We start with a 115-residue nanobody that sits with its CDR2 against a helix of the target, while CDR1, CDR3 and part of its framework meet the neighbouring loops and strands. The target is a C-type lectin domain family 4 member A sequence (isoform X2) from the oyster family, Ostreidae.

Here is the target: MEEEPEETIECPGVWEENDGSKYCFVISKADWDLAERKCSMMGGHLVAIESESEDMWIYERMNFYTNITGPDAKWWSGGTDKDSEDIFYWQHSRQNLTFDKWNYGDPSGDKDENCLLLLLLDHWQDYPCSDEYSFICEK

And here is the starting nanobody: QVQLVESGGGLVQAGGSLRLSCAASGFTVSTNSMAWYRQAPGKEREWVAAILIRVNSLKYADSVKGRFTISRDNAKNTVYLQMNSLKPEDTAVYYCYVEHGGAYWGQGTQVTVSA

Backbone model:
């Protein structure tokens, strides 16, 4: 358990509200672990997507940001298989996915640690957690 | 094996028009989002237009909005970029792009717009 005073940072954009939750779209890139730490410092966690309506709302917001990021931007979510191969769970809640929007044939079954990536130009994909992308925080 | 082959580039005077084609193989254009990018000499590659299949909508960069139109012909498995009212600033190599289990680019086609 951390004993130090918590550092806090502000959402570099604005917190956007949807259905009782708030979301921060962070365009600057980080690997998955750093992204999760930054979301925690903002008082939240990497996004967990638990329904079709939530997935579509997030998709439409990513679409909004294309004038800045382009349509090929990729965004980390809170999904990972770090503790088990091909068994993805949401890091914040430690619950397995109950809803998914995987691209056909994903997750790939790779032995490497993979994290769940959101795209405009495709459905969900699994990528190495060490890669650096934009990310979405939820609170 | 995903392949994208652009064609239709060339030299045109300002105010003119060109239509670029992107012939796709290894996947179907009707079920995949696709985009056009361009890169001018000494500059970063920038997106131009996209078809977003999940929301069935078209997206354009501000610099080309109202002048360029992205479309597709599913029977030919081909995506088009109609470019009207061309400006010298549109001079670039134009690339077709798809994300299909990975990022794939075509070879590019040169568009040159003379004053």
């Amino acid at each position: 358990m951390e004993e130090e005073p918590e550092e806090t940072i502000e959402c570099p954009g604005v917190w956007e509200e949807n259905d009782g939750s708030k979301y921060c779209f962070v365009i600057s890139k980080a690997d998955w672990d750093l992204a999760e730490r930054k979301c925690s410092m903002m008082g939240g966690h990497l996004v967990a997507i638990e329904s079709e309506s939530e997935d579509m709302w997030i998709y439409e917001r990513m679409n909004f940001y294309t004038n800045i990021t382009g349509p090929d931007a990729k965004w980390w979510s809170g999904g990972t298989d770090k503790d088990s191969e091909d068994i993805f769970y949401w890091q914040h809640s430690r619950q397995n996915l109950t809803f998914d929007k995987w691209n056909y044939g994903d997750p790939s079954g790779d032995k490497d640690e993979n994290c769940l990536l959101l795209l405009l130009l495709d459905h969900w994909q699994d990528y190495p957690c060490s890669d650096e992308y934009s990310f979405i925080c939820e609170k | 094996q995903v392949q994208l082959v652009e064609s239709g580039g060339g030299l045109v005077q300002a105010g003119g028009s060109l239509r670029l084609s992107c012939a796709a193989s290894g996947f179907t254009v009707s079920t995949n989002s696709m985009a056009w990018y361009r890169q001018a000499p000494g500059k970063e590659r920038e997106w131009v237009a996209a078809i977003l299949i999940r929301v069935n909508s078209l997206k354009y960069a501000d610099s080309v909005k109202g002048r360029f139109t992205i479309s597709r012909d599913n029977a030919k498995n081909t995506v088009y970029l109609q470019m009207n009212s061309l400006k010298p600033e549109d001079t670039a190599v134009y690339y077709c792009y798809v994300e299909h289990g990975g990022a794939y680019w075509g070879q590019g086609t040169q568009v040159t717009v003379s004053a």

Every structure and binding effect we discuss comes from computer modelling, and none is measured. Residues are numbered sequentially along each chain, without an antibody numbering scheme. Changes are always in the binder, and each round is compared with the baseline, the best design so far.

Round one is Arg54→Leu + Val55→Ile, both in CDR2. Arg54 forms a salt bridge with target Asp55 and rests against Tyr59, Lys101 and His123, while Val55 touches the same tyrosine. The pair probably impairs binding. Leu54 keeps target Tyr59 and His123 but gives up the salt bridge, and Ile55 extends along the helix to Glu60 and Asn63. Lost charge pairing or a bulkier position 55 could be responsible; this round cannot separate them.

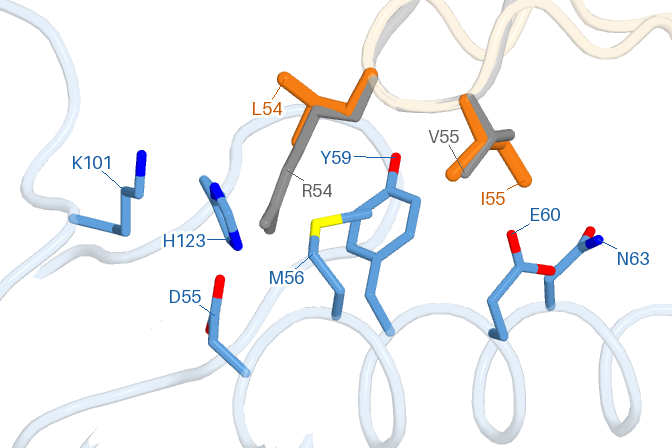
Arg54→Leu + Val55→Ile near target Asp55, Tyr59, Asn63 and His123, with old side chains gray, new ones orange and target residues blue. Dashes in these pictures mark polar contacts in a single prediction; the text counts only contacts that most of the models share.

Round two is Ser33→Gly + Glu99→Leu. Ser33, in CDR1, touches target Leu121. Glu99, in CDR3, pairs with target Lys74, hydrogen-bonds to Tyr127 and lies against Leu119, Leu121 and Asp122. Versus the baseline, this variant is probably an equally good binder, and we leave it behind. Gly33 makes a backbone hydrogen bond with target Leu121, and Leu99 nestles against Lys74 and the leucines. These contacts may offset the loss of the salt bridge and of binder Tyr37's hold on target Asp72.

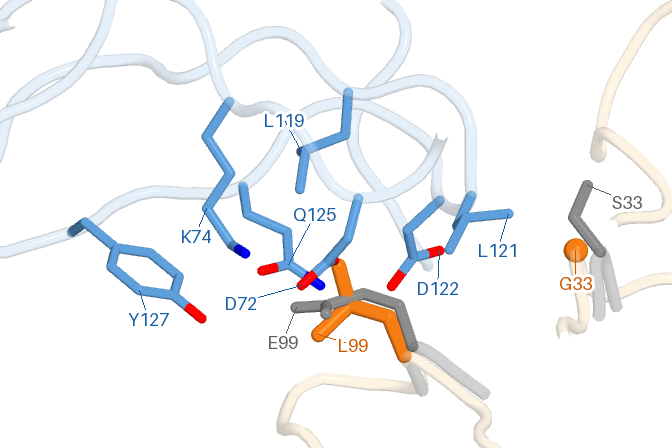
Ser33→Gly + Glu99→Leu beside target Lys74, Leu119, Leu121 and Tyr127.

Round three is Ser33→Thr + Gly101→Ala. The serine sits on target Leu121, and the CDR3 glycine only grazes target Asn103, Asp122 and Gln125. Introducing these changes sharply lowers the predicted affinity. Thr33 finds no stable partner, Ala101 just brushes target Tyr104, and binder Ala50 leaves target Pro71. Each change adds only a methyl group, so space may be tight at one or both sites.

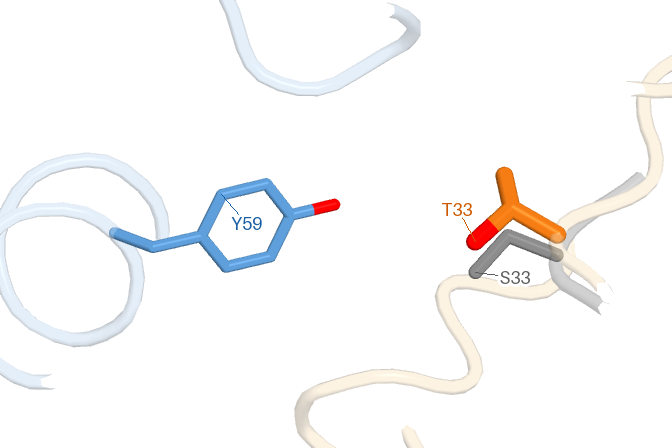
Ser33→Thr with target Tyr59, the old binder overlaid on the new pose.

Round four is Arg54→Pro + Tyr97→His. The arginine reaches target Asp55 and Tyr59, and Tyr97, in CDR3, lies across target Asp72 and Leu121. Predicted binding after these changes is much weaker. No reliable docking emerges, so we have no contacts to read. Proline may distort CDR2, or the smaller histidine may cover the target leucine poorly.

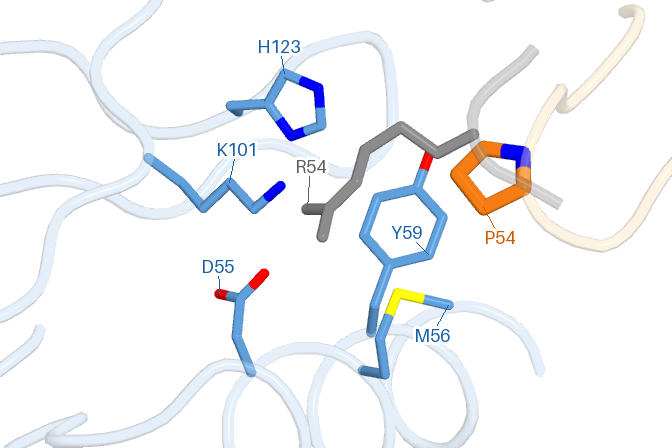
Arg54→Pro with target Asp55, Tyr59, Lys101 and His123.

Round five is Ser33→Trp + Arg54→Tyr, placing aromatic rings where serine meets target Leu121 and arginine meets Asp55 and Tyr59. This probably impairs binding severely. Again the binder's placement is uncertain. Tryptophan is far larger than serine, so crowding is plausible, though the tyrosine may share the blame.

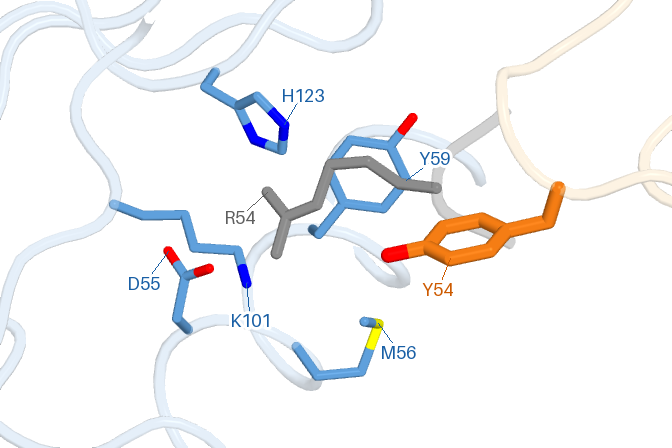
Arg54→Tyr overlaid on the earlier design's pose, near target Asp55, Tyr59 and His123.

Round six is Ser33→Thr + Gly101→Arg, returning to the serine on target Leu121 and the glycine that skims Asp122. Against the baseline, this variant is probably the weaker binder. Thr33 stays on the leucine this time, and Arg101 forms a salt bridge with target Asp106, but binder Trp47 and Ala50 lose target Gly70 and Pro71, respectively. The drop is milder than with Thr33 and Ala101, perhaps because the salt bridge partly compensates.

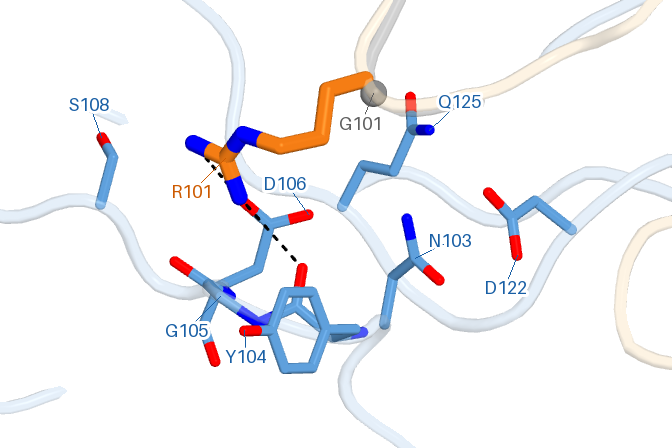
Gly101→Arg among target Asn103, Tyr104, Asp106 and Asp122.

Round seven is Leu52→Ile + Arg54→Leu. In CDR2, Leu52 leans on target Asn63, and Arg54 has its salt bridge to Asp55. Introducing the pair greatly raises the predicted affinity, and it becomes our baseline. Ile52 now meets target Leu120, and Leu54 lies against Tyr59, Asp122 and His123. Binder Val55 gains target Glu60 and Asn63, and binder Ser57 hydrogen-bonds to that asparagine. Snug nonpolar packing seems to seat CDR2 better, even without the salt bridge. Leu54 also appeared in round one, so its effect apparently depends on its neighbours.

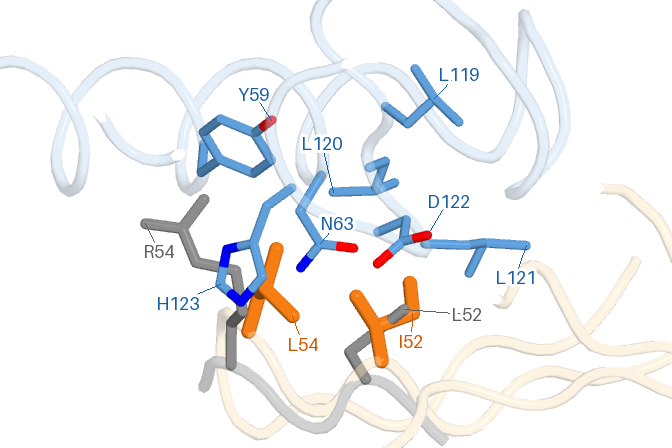
Leu52→Ile + Arg54→Leu against target Tyr59, Asn63, Leu120 and His123.

Round eight is Ala50→Ile + Leu54→Lys. Ala50, in CDR2, touches target Pro71, and Leu54 covers Tyr59, Asp122 and His123. Binding after these changes is expected to be far weaker. Lys54 restores the salt bridge to target Asp55 but leaves Asp122 and His123. Ile50 still touches the proline, yet binder Tyr37 loses its hydrogen bond to target Asp72 and Trp47 loses Gly70. The larger residue 50 may push that loop away.

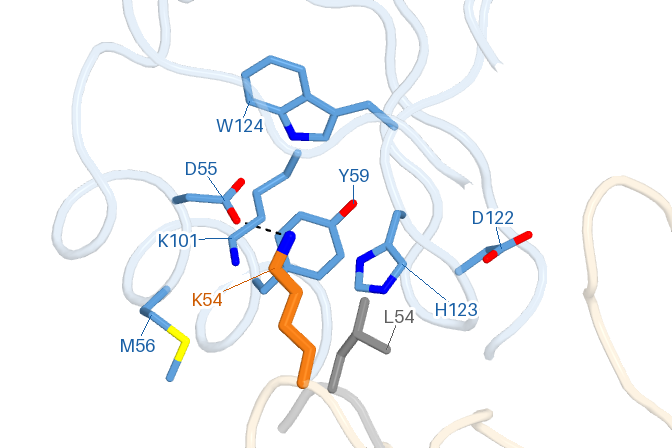
Leu54→Lys near target Asp55, Tyr59, Asp122 and His123.

Round nine is Ser33→Pro + Leu54→Ile, at the serine on target Leu121 and the leucine between Tyr59 and His123. This probably impairs binding heavily. Both new residues keep those partners, but position 54 loses target Asp122. In CDR3, Glu99 slips off target Leu121, and Gly101 loses the backbone hydrogen bond it makes to Asp122 in the baseline. A stiffer backbone or a differently branched side chain may be enough to shift the fit.

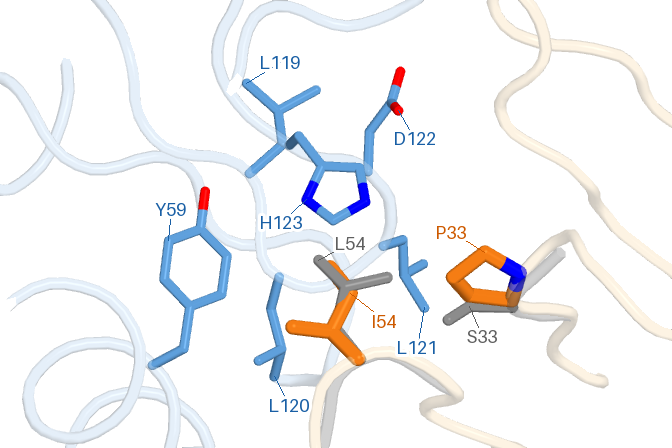
Ser33→Pro + Leu54→Ile beside target Tyr59, Leu121, Asp122 and His123.

Round ten is Leu54→Asn + Lys59→Gln. Leu54 rests on target Tyr59 and His123, while binder Lys59, in CDR2, hydrogen-bonds to the backbone of target Asn63 and lies along Thr66. Compared with the baseline, this variant is probably a much weaker binder. It docks differently, with Asn54 at target Arg61 and Phe64, and Gln59 over by Pro12, Phe25 and Ile27. The new hydrogen bonds there seem a poor substitute for the original grip on the helix.

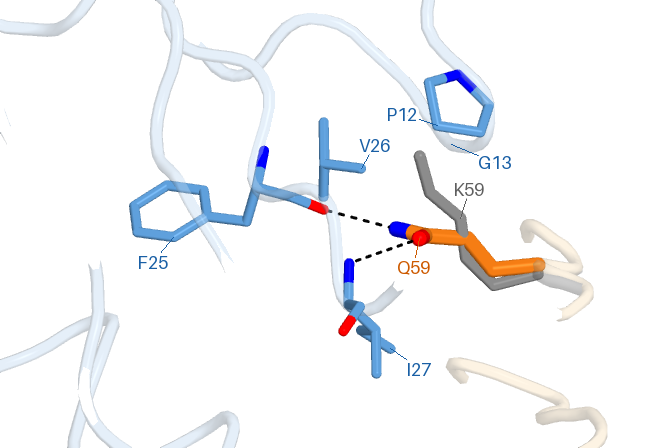
Lys59→Gln near target Pro12, Phe25 and Ile27, the old binder overlaid on the new pose.

Round eleven is Gly102→Asn + Ala103→Val, in CDR3. Gly102 scarcely reaches target Gln125, and Ala103 has no consistent partner. Introducing these changes raises the predicted affinity, and we carry both into the baseline. Neither new residue holds a contact with the target, so the contacts do not explain the gain. One possibility is that they steady the CDR3 loop.

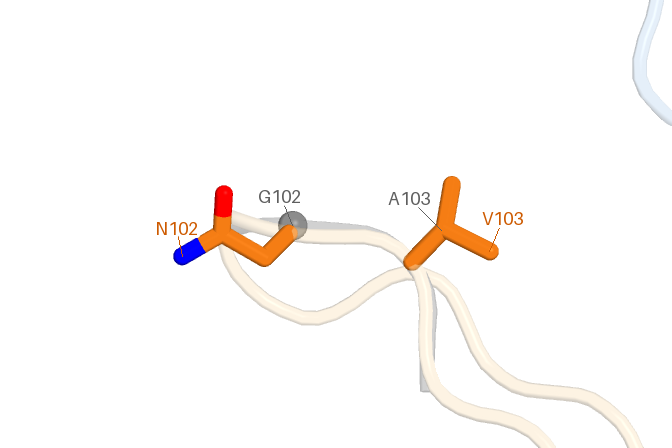
Gly102→Asn + Ala103→Val, with no target residue near enough to draw.

Round twelve is Ser33→Tyr + Ser57→Asn. Ser33 touches target Leu121, and Ser57, in CDR2, hydrogen-bonds to target Asn63. Modelled binding after these changes is much weaker, and the complex has no dependable arrangement. The ring may crowd position 33, as we suspected for tryptophan, or the longer asparagine may spoil the hydrogen bond.

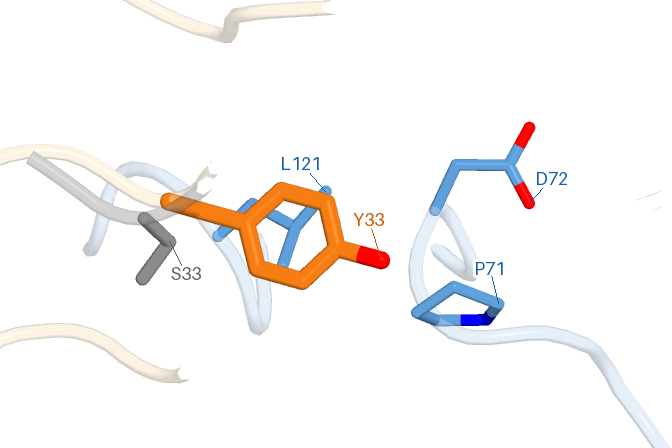
Ser33→Tyr overlaid on the earlier design's pose, near target Pro71, Asp72 and Leu121.

Round thirteen is Val55→Asn + Lys59→His. Both old residues lie on the target helix, valine against Tyr59, Glu60 and Asn63, and lysine against Asn63 and Thr66. The pair probably impairs binding greatly. We get no trustworthy placement, so the reason is a guess: asparagine offers less nonpolar surface, and histidine lacks lysine's reach toward the helix backbone.

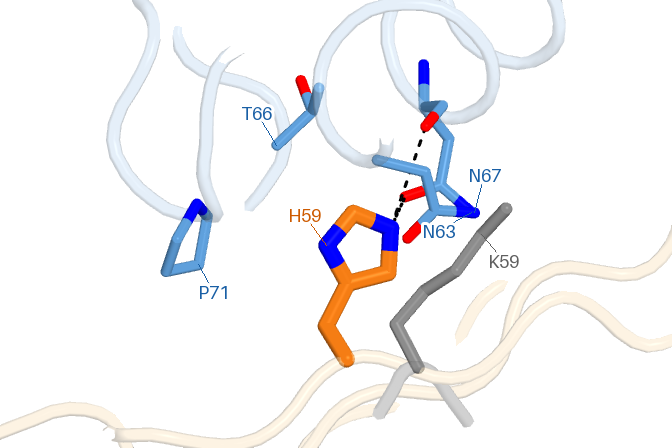
Lys59→His with target Asn63, Thr66, Asn67 and Pro71.

Round fourteen is Asn32→Asp + Ile52→Leu. Asn32, in CDR1, makes no lasting contact, while Ile52 now touches both target Leu120 and Leu121. Versus the baseline, this variant is probably the weaker binder by a wide margin. Leu52 keeps only Leu120, and Asp32 remains without a partner. This fits a preference for isoleucine's shape at 52, although adding negative charge near an acidic target could also hurt.

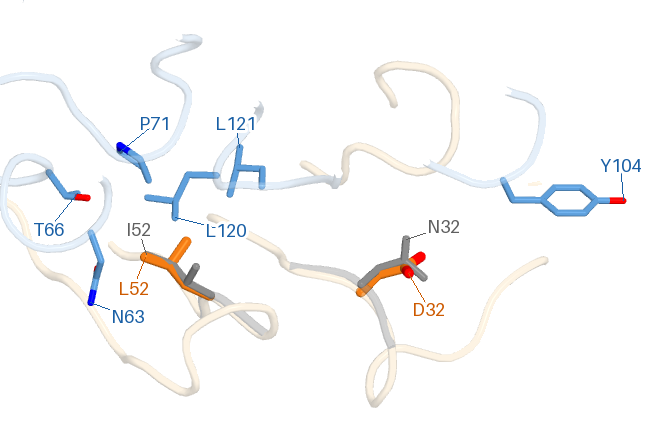
Asn32→Asp + Ile52→Leu with target Asn63, Tyr104, Leu120 and Leu121.

Round fifteen is Ile52→Phe + Ser57→Pro, replacing the isoleucine on target Leu120 and Leu121 and the serine bonded to Asn63. Introducing them lowers the predicted affinity steeply, and no convincing complex forms in the model. Phenylalanine may be too large for the site, while proline removes the hydroxyl and constrains the backbone.

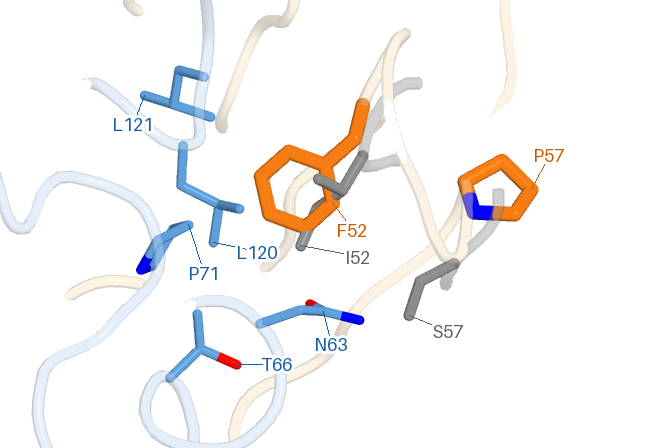
Ile52→Phe + Ser57→Pro near target Asn63, Leu120 and Leu121.

The best design overall is therefore the one from round eleven, carrying Leu52→Ile + Arg54→Leu + Gly102→Asn + Ala103→Val. It has a confidently modelled interface and is predicted to bind far better than the start.

Its sequence is: QVQLVESGGGLVQAGGSLRLSCAASGFTVSTNSMAWYRQAPGKEREWVAAIIILVNSLKYADSVKGRFTISRDNAKNTVYLQMNSLKPEDTAVYYCYVEHGNVYWGQGTQVTVSA

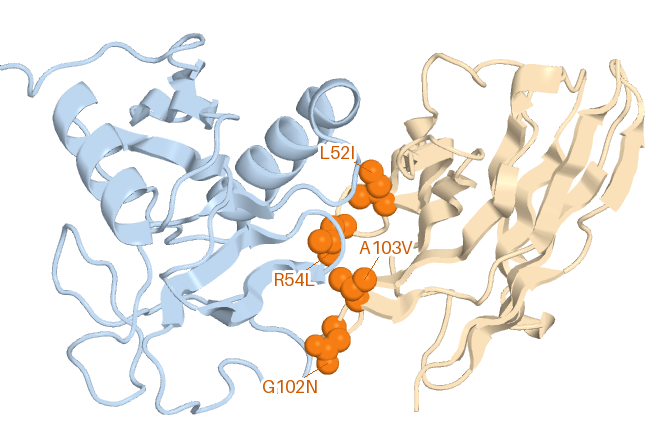
The whole final complex, with the target pale blue, the binder pale orange and side chains that differ from the start as orange spheres.

So what does this target want? The predictions favor a closely fitted, aliphatic CDR2: Ile52 on target Leu120 and Leu121, Leu54 on Tyr59 and His123, and Val55 along the helix. Beside them, binder Ser57 and Lys59 supply hydrogen bonds to target Asn63. Binder Trp47, a small Ala50 and Tyr37 hold the target loop from Gly70 to Asp72, and Tyr97 covers Asp72 and Leu121. Binder Glu99 pairs with target Lys74, though leucine there is tolerated alongside Gly33. The predictions also favor serine or glycine at binder position 33, glycine at 101, and Asn102 with Val103 just outside the contact surface.

They argue against larger residues at 33, prolines in the contacting loops, aromatic rings at 52 or 54, and trading close packing for a salt bridge. Because the changes come in pairs, those warnings apply most firmly to the combinations tried.